Nanobody mutations against a PaaI family thioesterase

The starting design was a 115-residue nanobody (VHH), modelled with its CDR3 loop and neighbouring framework lying against a PaaI family thioesterase from an Alphaproteobacteria bacterium. All structures and changes in binding described here were computed, and none was measured.

Target sequence: MTLQLPDGYSEIVMENPFLDLVGPIYGRDNEGRIEIGLYADDRHKNPGGVVHGGLLMTLVDNLMGATIHHTVGARYAATVSLNCDFLSATKPGEWISGIGEVTRHTRSMVFIRGDIKADDRLVMSATGIFKFLDKPTTR

Starting design: QVQLVESGGGLVQAGGSLRLSCAASGFTFSSYYMAWYRQAPGKEREWVAAISSDGSSTKYADSVKGRFTISRDNAKNTVYLQMNSLKPEDTAVYYCYVIGAFYYWGQGTQVTVSA

Folding the sequences together gives this model.
Amino acid sequence: MTLQLPDGYSEIVMENPFLDLVGPIYGRDNEGRIEIGLYADDRHKNPGGVVHGGLLMTLVDNLMGATIHHTVGARYAATVSLNCDFLSATKPGEWISGIGEVTRHTRSMVFIRGDIKADDRLVMSATGIFKFLDKPTTR
Amino acid sequence: QVQLVESGGGLVQAGGSLRLSCAASGFTFSSYYMAWYRQAPGKEREWVAAISSDGSSTKYADSVKGRFTISRDNAKNTVYLQMNSLKPEDTAVYYCYVIGAFYYWGQGTQVTVSA
Repeated sequence: MTLQLPDGYSEIVMENPFLDLVGPIYGRDNEGRIEIGLYADDRHKNPGGVVHGGLLMTLVDNLMGATIHHTVGARYAATVSLNCDFLSATKPGEWISGIGEVTRHTRSMVFIRGDIKADDRLVMSATGIFKFLDKPTTR
Repeated sequence: QVQLVESGGGLVQAGGSLRLSCAASGFTFSSYYMAWYRQAPGKEREWVAAISSDGSSTKYADSVKGRFTISRDNAKNTVYLQMNSLKPEDTAVYYCYVIGAFYYWGQGTQVTVSA
């Protein structure tokens, strides 16, 4: 069965075993701005029947890492701090997507924000602090 | 493994033309949107152009509209950037990019436009 994606999205090609547990995850490059997205389904529910907040945190953390690597240089960065405000519940069947924006970087640190939407509704606002690594981990 | 190999760069006088190529492997090329980026010395990498998986839709940065054309050949797993009316400010290393493969960058190809 072919999944209908918003225009410009492709399945992420990088192996990420943790993301594979919740995937598939999709990516889009909107004129240089990285976006990621996922269709929520029953696997993502908490006991109350809405999408688990941890899924949104997983998405925004990965969105931020990818955005940093894409925009401020081909350097990997590790999460130091991630602060998330959960603004609205999400449900299976919704398209959950996010964009990130680096707000400032230094030689060793990056400050970034990210927003997650369910369809057109803002559901999470997040900020992150990341530290650049000396060498990327590749496998 | 995603692999991207850019070629076709060189030194050219202002007003001249170059055609860049990017050979791609390690993924189903015809299923992915592709893009070109560039990075001038001391500047952040910037988006230049993008093309849909079947080639039917293209987008361009304002600074290159009307001068650059992105295209692709899915039988050859290759994306192209035709650059016309080149200006010194187009001087940069040019990179192709697989949309959805956030961490994979090739070596790039140097384009130098002299006055």

Numbering runs sequentially along each chain, without an antibody numbering scheme. The binder's CDR3 spanned a target loop around Val13, strand residues including Arg28 and Ile34, and a helix carrying Ala66, His69 and His70. CDR1 met the target near Gly8 and Ser10, while framework Tyr37 hydrogen-bonded to target Asp29 and His70. Each candidate was made from, and compared with, the best design so far, called the parent sequence. Mutated positions are always the binder's.

Candidate 1. Tyr33 to Asp was paired with Tyr103 to His. In CDR1, Tyr33 had rested on target Gly8 and hydrogen-bonded to its backbone. In CDR3, Tyr103 had touched target Met14, Ala66, His69 and Tyr76, with a hydrogen bond to the Ala66 backbone. I'd call the pair a heavy loser for predicted binding, and it was dropped. No reliable pose emerged. Shorter, more polar side chains probably sacrificed both packing and reach, though either mutation could have been responsible.

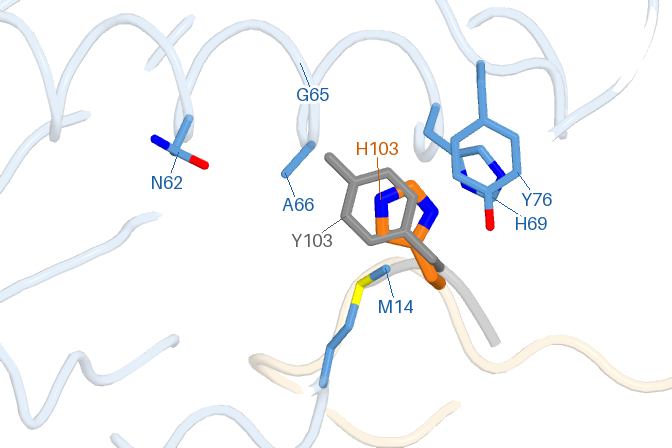
Tyr103 to His, overlaid on the parent pose near target Met14, Ala66, His69 and Tyr76, with the old side chain gray, the new one orange and target residues blue. Dashes in these pictures mark polar contacts in a single prediction; the text goes by what most predictions agree on, which may be fewer bonds.

Candidate 2. Phe102 to Gly removed a CDR3 ring that had nestled among target Ile12, Gly27, Ile34, Ile36 and Ala66. There was reason to expect weaker binding, so the parent sequence stayed. The candidate could not be placed with confidence. In this sequence, emptying the hydrophobic patch apparently cost packing that nothing else made up for.

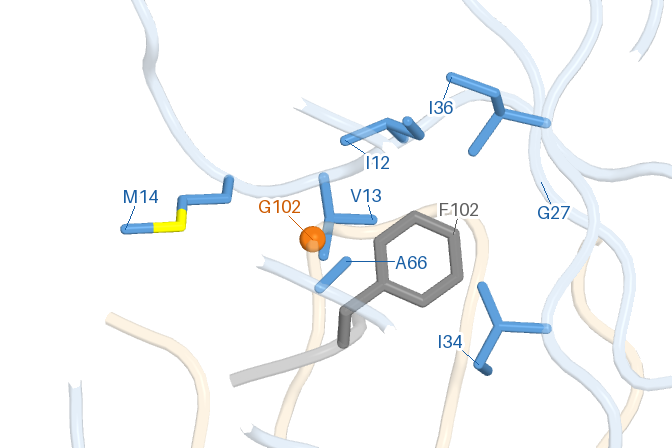
Phe102 to Gly, overlaid on the parent pose beside target Ile12, Ile34, Ile36 and Ala66.

Candidate 3. Tyr32 to Val replaced a CDR1 residue that had lain against target Ser10 and Val13 and hydrogen-bonded to the Glu11 backbone. Grafting it onto the parent sequence improved the predicted grip, and it was carried forward. Valine only grazed Ser10 and Val13. Binder Val2 also lost touch with target Val13, and binder Glu44 lost its hydrogen bond to target His105. These contacts did not explain the gain.

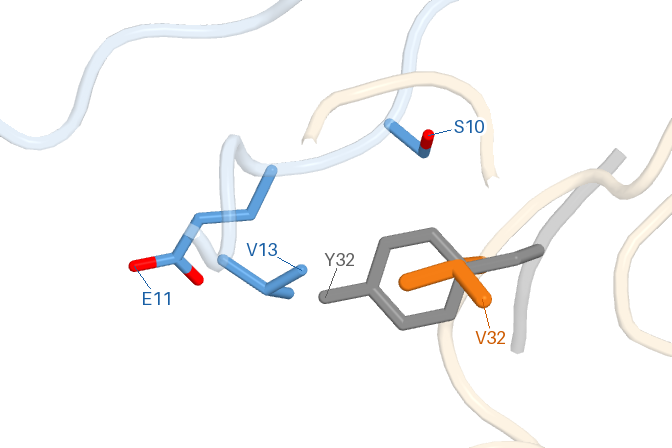
Tyr32 to Val beside target Ser10, Glu11 and Val13.

Candidate 4. Tyr103 to Ile came with Tyr104 to Asp. Tyr103 had bonded to the target's Ala66 backbone amid Met14, Gly65, His69 and Tyr76, and Tyr104 had also leaned on Met14. When both were introduced, predicted binding was greatly weakened, and neither was kept. The binding mode became uncertain. Together they took the aromatic cover off Met14 and put a charge nearby, a plausible combined cause.

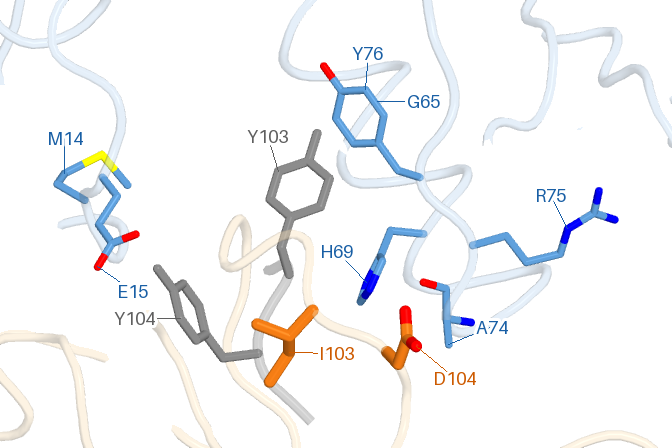
Tyr103 to Ile and Tyr104 to Asp near target Met14, Gly65, His69 and Tyr76.

Candidate 5. Ser53 to Pro altered a CDR2 position with no consistent target contact. I'd call it neutral for predicted binding, and the parent sequence was retained. Proline stayed clear of the target too, so any stiffening of this loop seemed to matter little to the interface.

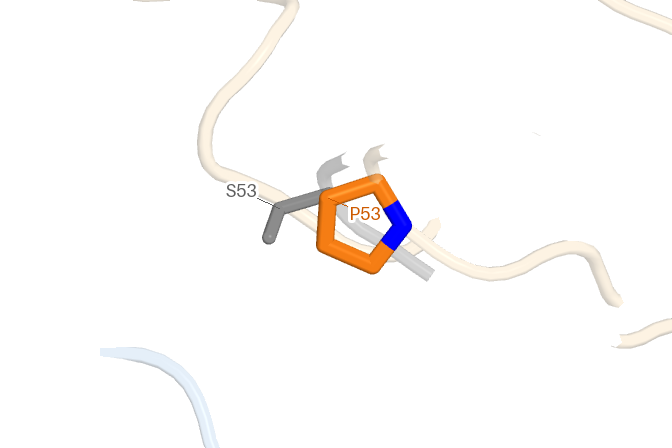
Ser53 to Pro, with no target residue near enough to draw.

Candidate 6. Tyr103 to Phe removed only the hydroxyl from the side chain that had bonded to the target's Ala66 backbone and packed from Met14 across to Tyr76. There was reason to expect that this made binding weaker, and it was set aside. The ring still met target Met14, Gly65 and His69, but the hydrogen bond and the packing on Ala66 and Tyr76 were gone. Binder Trp105 newly touched target His69. The hydroxyl probably helped seat the ring against the helix.

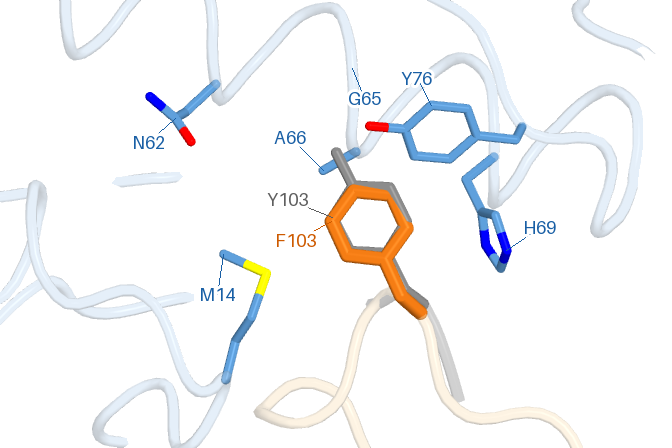
Tyr103 to Phe among target Met14, Gly65, Ala66, His69 and Tyr76.

Candidate 7. Ile99 to Phe and Gly100 to Ala changed adjacent CDR3 residues. Ile99 had sat on target Arg28 and Asp29, while Gly100 had made a backbone-to-backbone hydrogen bond with target Val13. Grafting in the pair sharply loosened the predicted grip, and it was discarded. No dependable complex was found. Extra bulk at either position may have kept the loop from approaching closely.

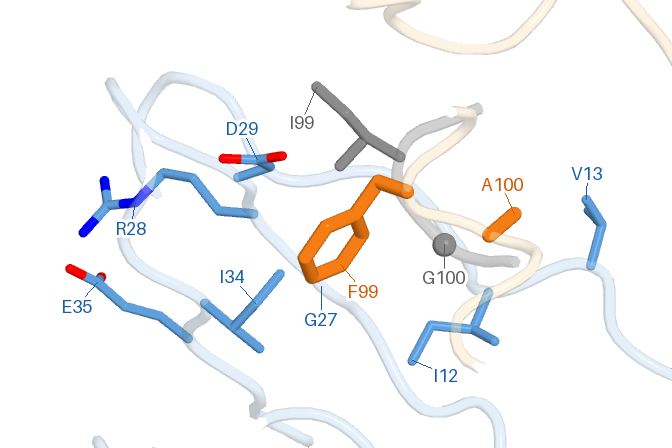
Ile99 to Phe and Gly100 to Ala near target Val13, Arg28, Asp29 and Ile34.

Candidate 8. Ile99 to Leu, on its own, swapped the residue lying on target Arg28 and Asp29 for its isomer. When it was introduced, predicted binding fell steeply, so isoleucine stayed. The model settled on no convincing pose. Since size and hydrophobicity hardly changed, shape was the likely issue: isoleucine branches next to the backbone, which favors an extended chain and packs differently from leucine.

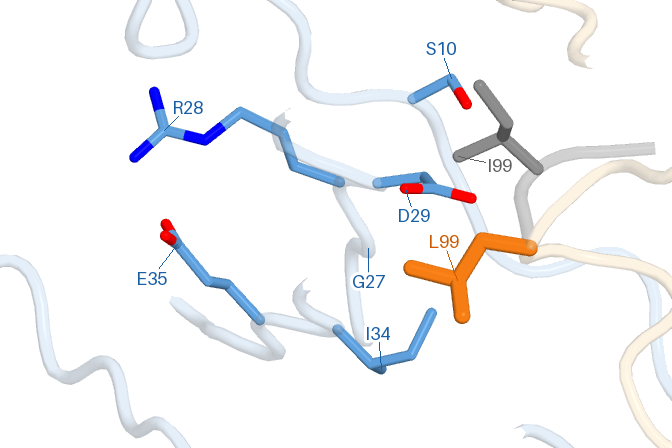
Ile99 to Leu beside target Gly27, Arg28, Asp29 and Ile34.

Candidate 9. Tyr33 to Trp was combined with Phe102 to Gly. Tyr33 had rested on target Gly8. Phe102 had filled the patch around target Ile12, Ile34 and Ile36, and its backbone had hydrogen-bonded to target His69. I'd call the pair a winner for predicted binding, and it became the parent sequence. Trp33 still covered Gly8, while Gly102 just brushed target Ile12, Val13 and Met14. Binder Ile99 traded target Asp29 for Gly27 and Ile34, and binder Tyr97 also reached Ile34. Binder Tyr103 lost its Gly65 contact and Ala66 hydrogen bond. Repacking may have compensated for the missing ring. Gly102 had fared worse in candidate 2, so its effect seemed to depend on Val32, Trp33 or both, and neither new mutation could be credited alone.

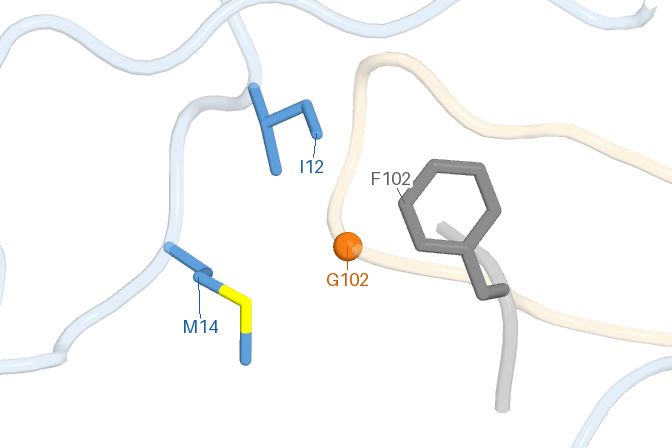
Phe102 to Gly near target Ile12 and Met14, with the earlier binder overlaid on the new pose.

Candidate 10. Val98 to Trp enlarged a CDR3 residue that had made no lasting contact with the target. There was reason to expect stronger binding, and the mutation joined the parent sequence. Trp98 packed against target Ser10 and Val13 and hydrogen-bonded to Ser10. Binder Trp33 gained a hydrogen bond to target Asp7, and binder Glu44 touched target Thr71 and regained its bond to His105. Binder Tyr97 left target Ile34, and binder Tyr103 left Ile12 and Ile36. The indole probably helped by reaching a loop that valine could not, offering both a broad face and a hydrogen-bond donor.

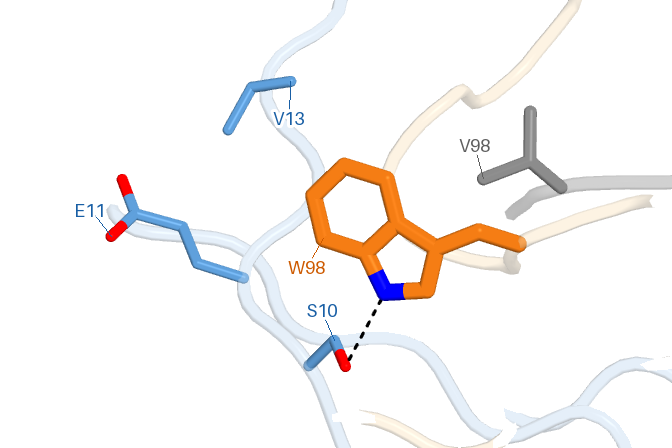
Val98 to Trp beside target Ser10, Glu11 and Val13.

Candidate 11. Lys59 to His accompanied Gly102 to Trp. In CDR2, Lys59 had formed a salt bridge with target Glu31, while Gly102 had only skimmed target Ile12 and Met14. Grafting in both left the predicted grip about the same, and the parent sequence stood. Trp102 filled the space among target Ile12, Met14, Ile34, Ile36 and Ala66, and binder Tyr103 picked up target Gly65, but His59 scarcely reached Glu31. The added packing may have offset the lost salt bridge, or both may have mattered little.

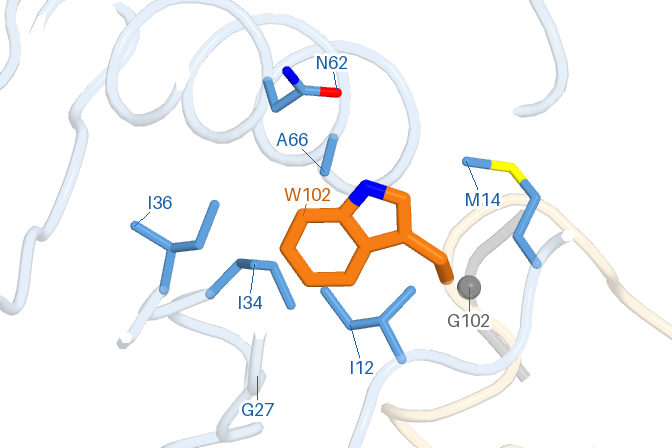
Gly102 to Trp among target Ile12, Met14, Ile34, Ile36 and Ala66.

Candidate 12. Trp98 to Tyr was paired with Ile99 to Gln. Trp98 had bonded to target Ser10 and covered Val13, and Ile99 had lain across target Gly27, Arg28, Asp29 and Ile34. When the pair was introduced, predicted binding was much weakened, and it went no further. No trustworthy pose remained. Glutamine lacks isoleucine's branched, nonpolar shape, which could have been enough, although the smaller ring at 98 may have contributed.

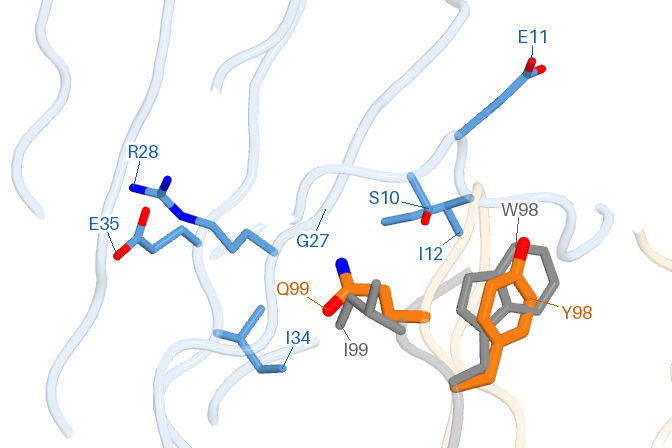
Trp98 to Tyr and Ile99 to Gln, overlaid on the parent pose near target Ser10, Gly27, Arg28 and Ile34.

Candidate 13. Tyr97 to Val came with Gly100 to Ala. At the base of CDR3, Tyr97 had packed against target His70, and Gly100 had held the backbone bond to target Val13. I'd call this a major loser for predicted binding, and it was not adopted. Its placement on the target was unresolved. Valine may have been too short to reach His70, or alanine's methyl may have disturbed the backbone pairing.

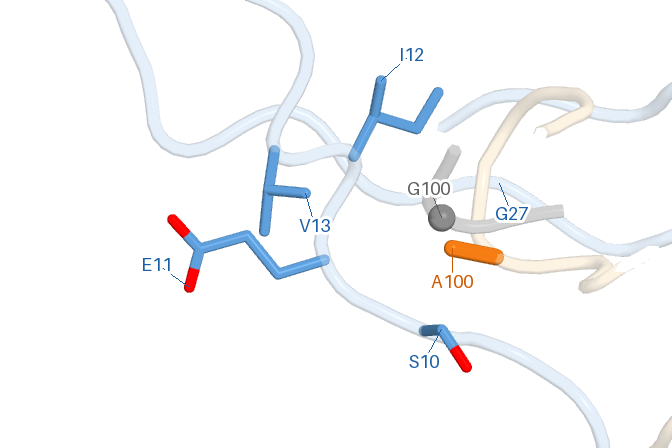
Gly100 to Ala, overlaid on the parent pose near target Ile12, Val13 and Gly27.

Candidate 14. Ile99 to Leu was combined with Gly100 to Tyr, altering the residues that had covered the target's Gly27 to Asp29 stretch and paired with its Val13 backbone. There was reason to expect far weaker binding, so the parent sequence was kept. No pose was well supported. Leucine alone had caused a large predicted loss in candidate 8, so this said little about tyrosine itself.

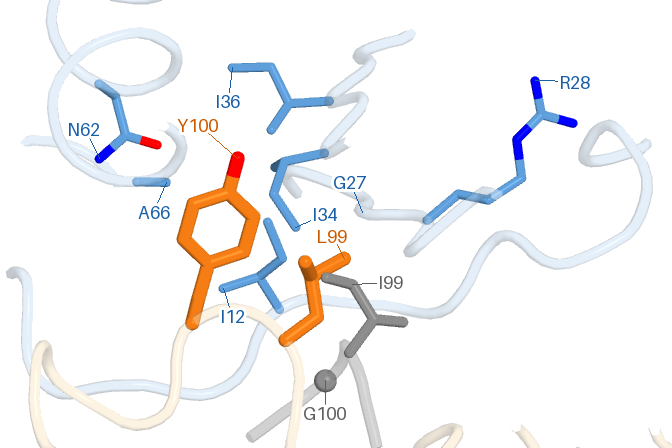
Ile99 to Leu and Gly100 to Tyr near target Ile12, Gly27, Arg28 and Ile34.

Candidate 15. Gly100 to Ala was paired with Tyr103 to Leu. Gly100 had bonded to target Val13, while Tyr103 had packed on target Met14, Ala66 and His69 and hydrogen-bonded to the Gly65 and Ala66 backbone. Grafting in these mutations severely loosened the predicted grip, and both were dropped. The complex could not be modelled reliably. Leucine's side chain cannot hydrogen-bond to the helix, and alanine may have strained the loop as well.

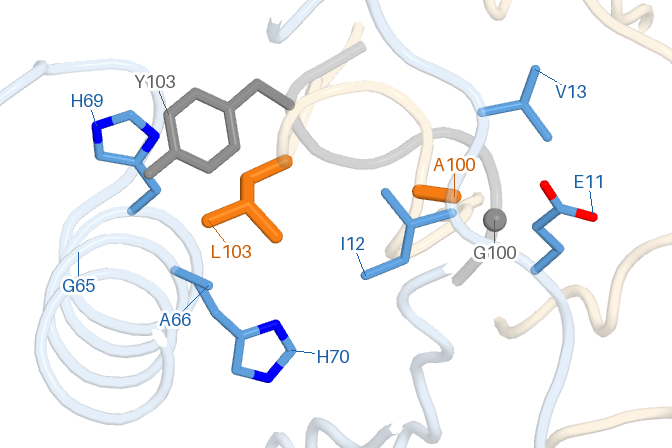
Gly100 to Ala and Tyr103 to Leu near target Val13, Gly65, Ala66 and His69.

Candidate 16. Val32 to Gly came with Tyr103 to Asp. Val32 had made only glancing contact with target Ser10, and Tyr103 had lain between target Met14 and the helix, bonded to Gly65 and Ala66. When both were introduced, predicted binding was greatly weakened, and the parent sequence was unchanged. No clear binding mode appeared. A short, negative side chain probably suited neither Met14 nor the helix's backbone carbonyls, though a more flexible CDR1 could have shared the blame.

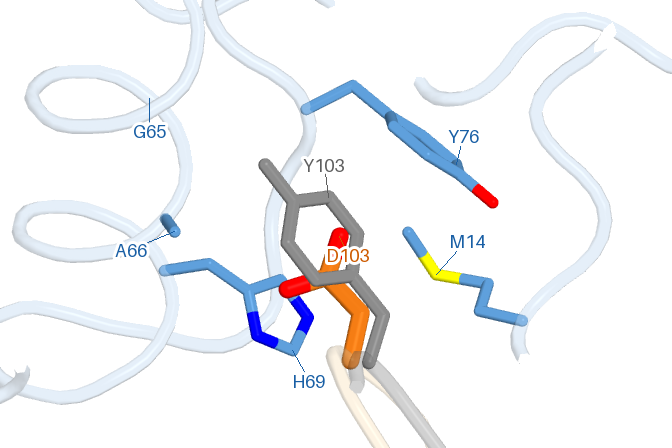
Tyr103 to Asp, overlaid on the parent pose near target Met14, Gly65, Ala66 and His69.

The best design overall was candidate 10, carrying Tyr32 to Val, Tyr33 to Trp, Val98 to Trp and Phe102 to Gly. Its interface was modelled with confidence, and it was predicted to bind far better than the starting design.

Final design: QVQLVESGGGLVQAGGSLRLSCAASGFTFSSVWMAWYRQAPGKEREWVAAISSDGSSTKYADSVKGRFTISRDNAKNTVYLQMNSLKPEDTAVYYCYWIGAGYYWGQGTQVTVSA

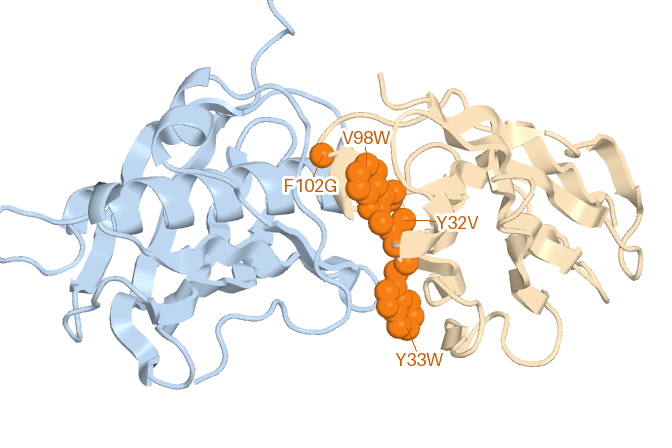
The whole final complex, with the target pale blue, the binder pale orange and side chains that differ from the start shown as orange spheres.

For this target, the predictions favored a closely fitted CDR3: tryptophan at 98 against target Ser10 and Val13, isoleucine at 99 on the target strands, and tyrosine at 103 with both ring and hydroxyl against the helix. Glycine at 100, paired with the target's Val13 backbone, also looked worth keeping, though it was never mutated alone. Position 102 was more flexible in its needs, accepting a large aromatic or, in suitable company, glycine. In CDR1, valine was preferred to tyrosine at 32, and Trp33 sat by target Asp7 and Gly8.

Around this core, binder Tyr37, Tyr97 and Trp105 supplied aromatic packing on target His70, and binder Trp47 and Lys59 met target Glu31. Binder Glu44 and Arg45 hydrogen-bonded to target His105 and the His69 backbone, respectively. None of these was tested singly. The predictions argued for avoiding even conservative swaps at 99 and 103 and, less certainly, any side chain at 100.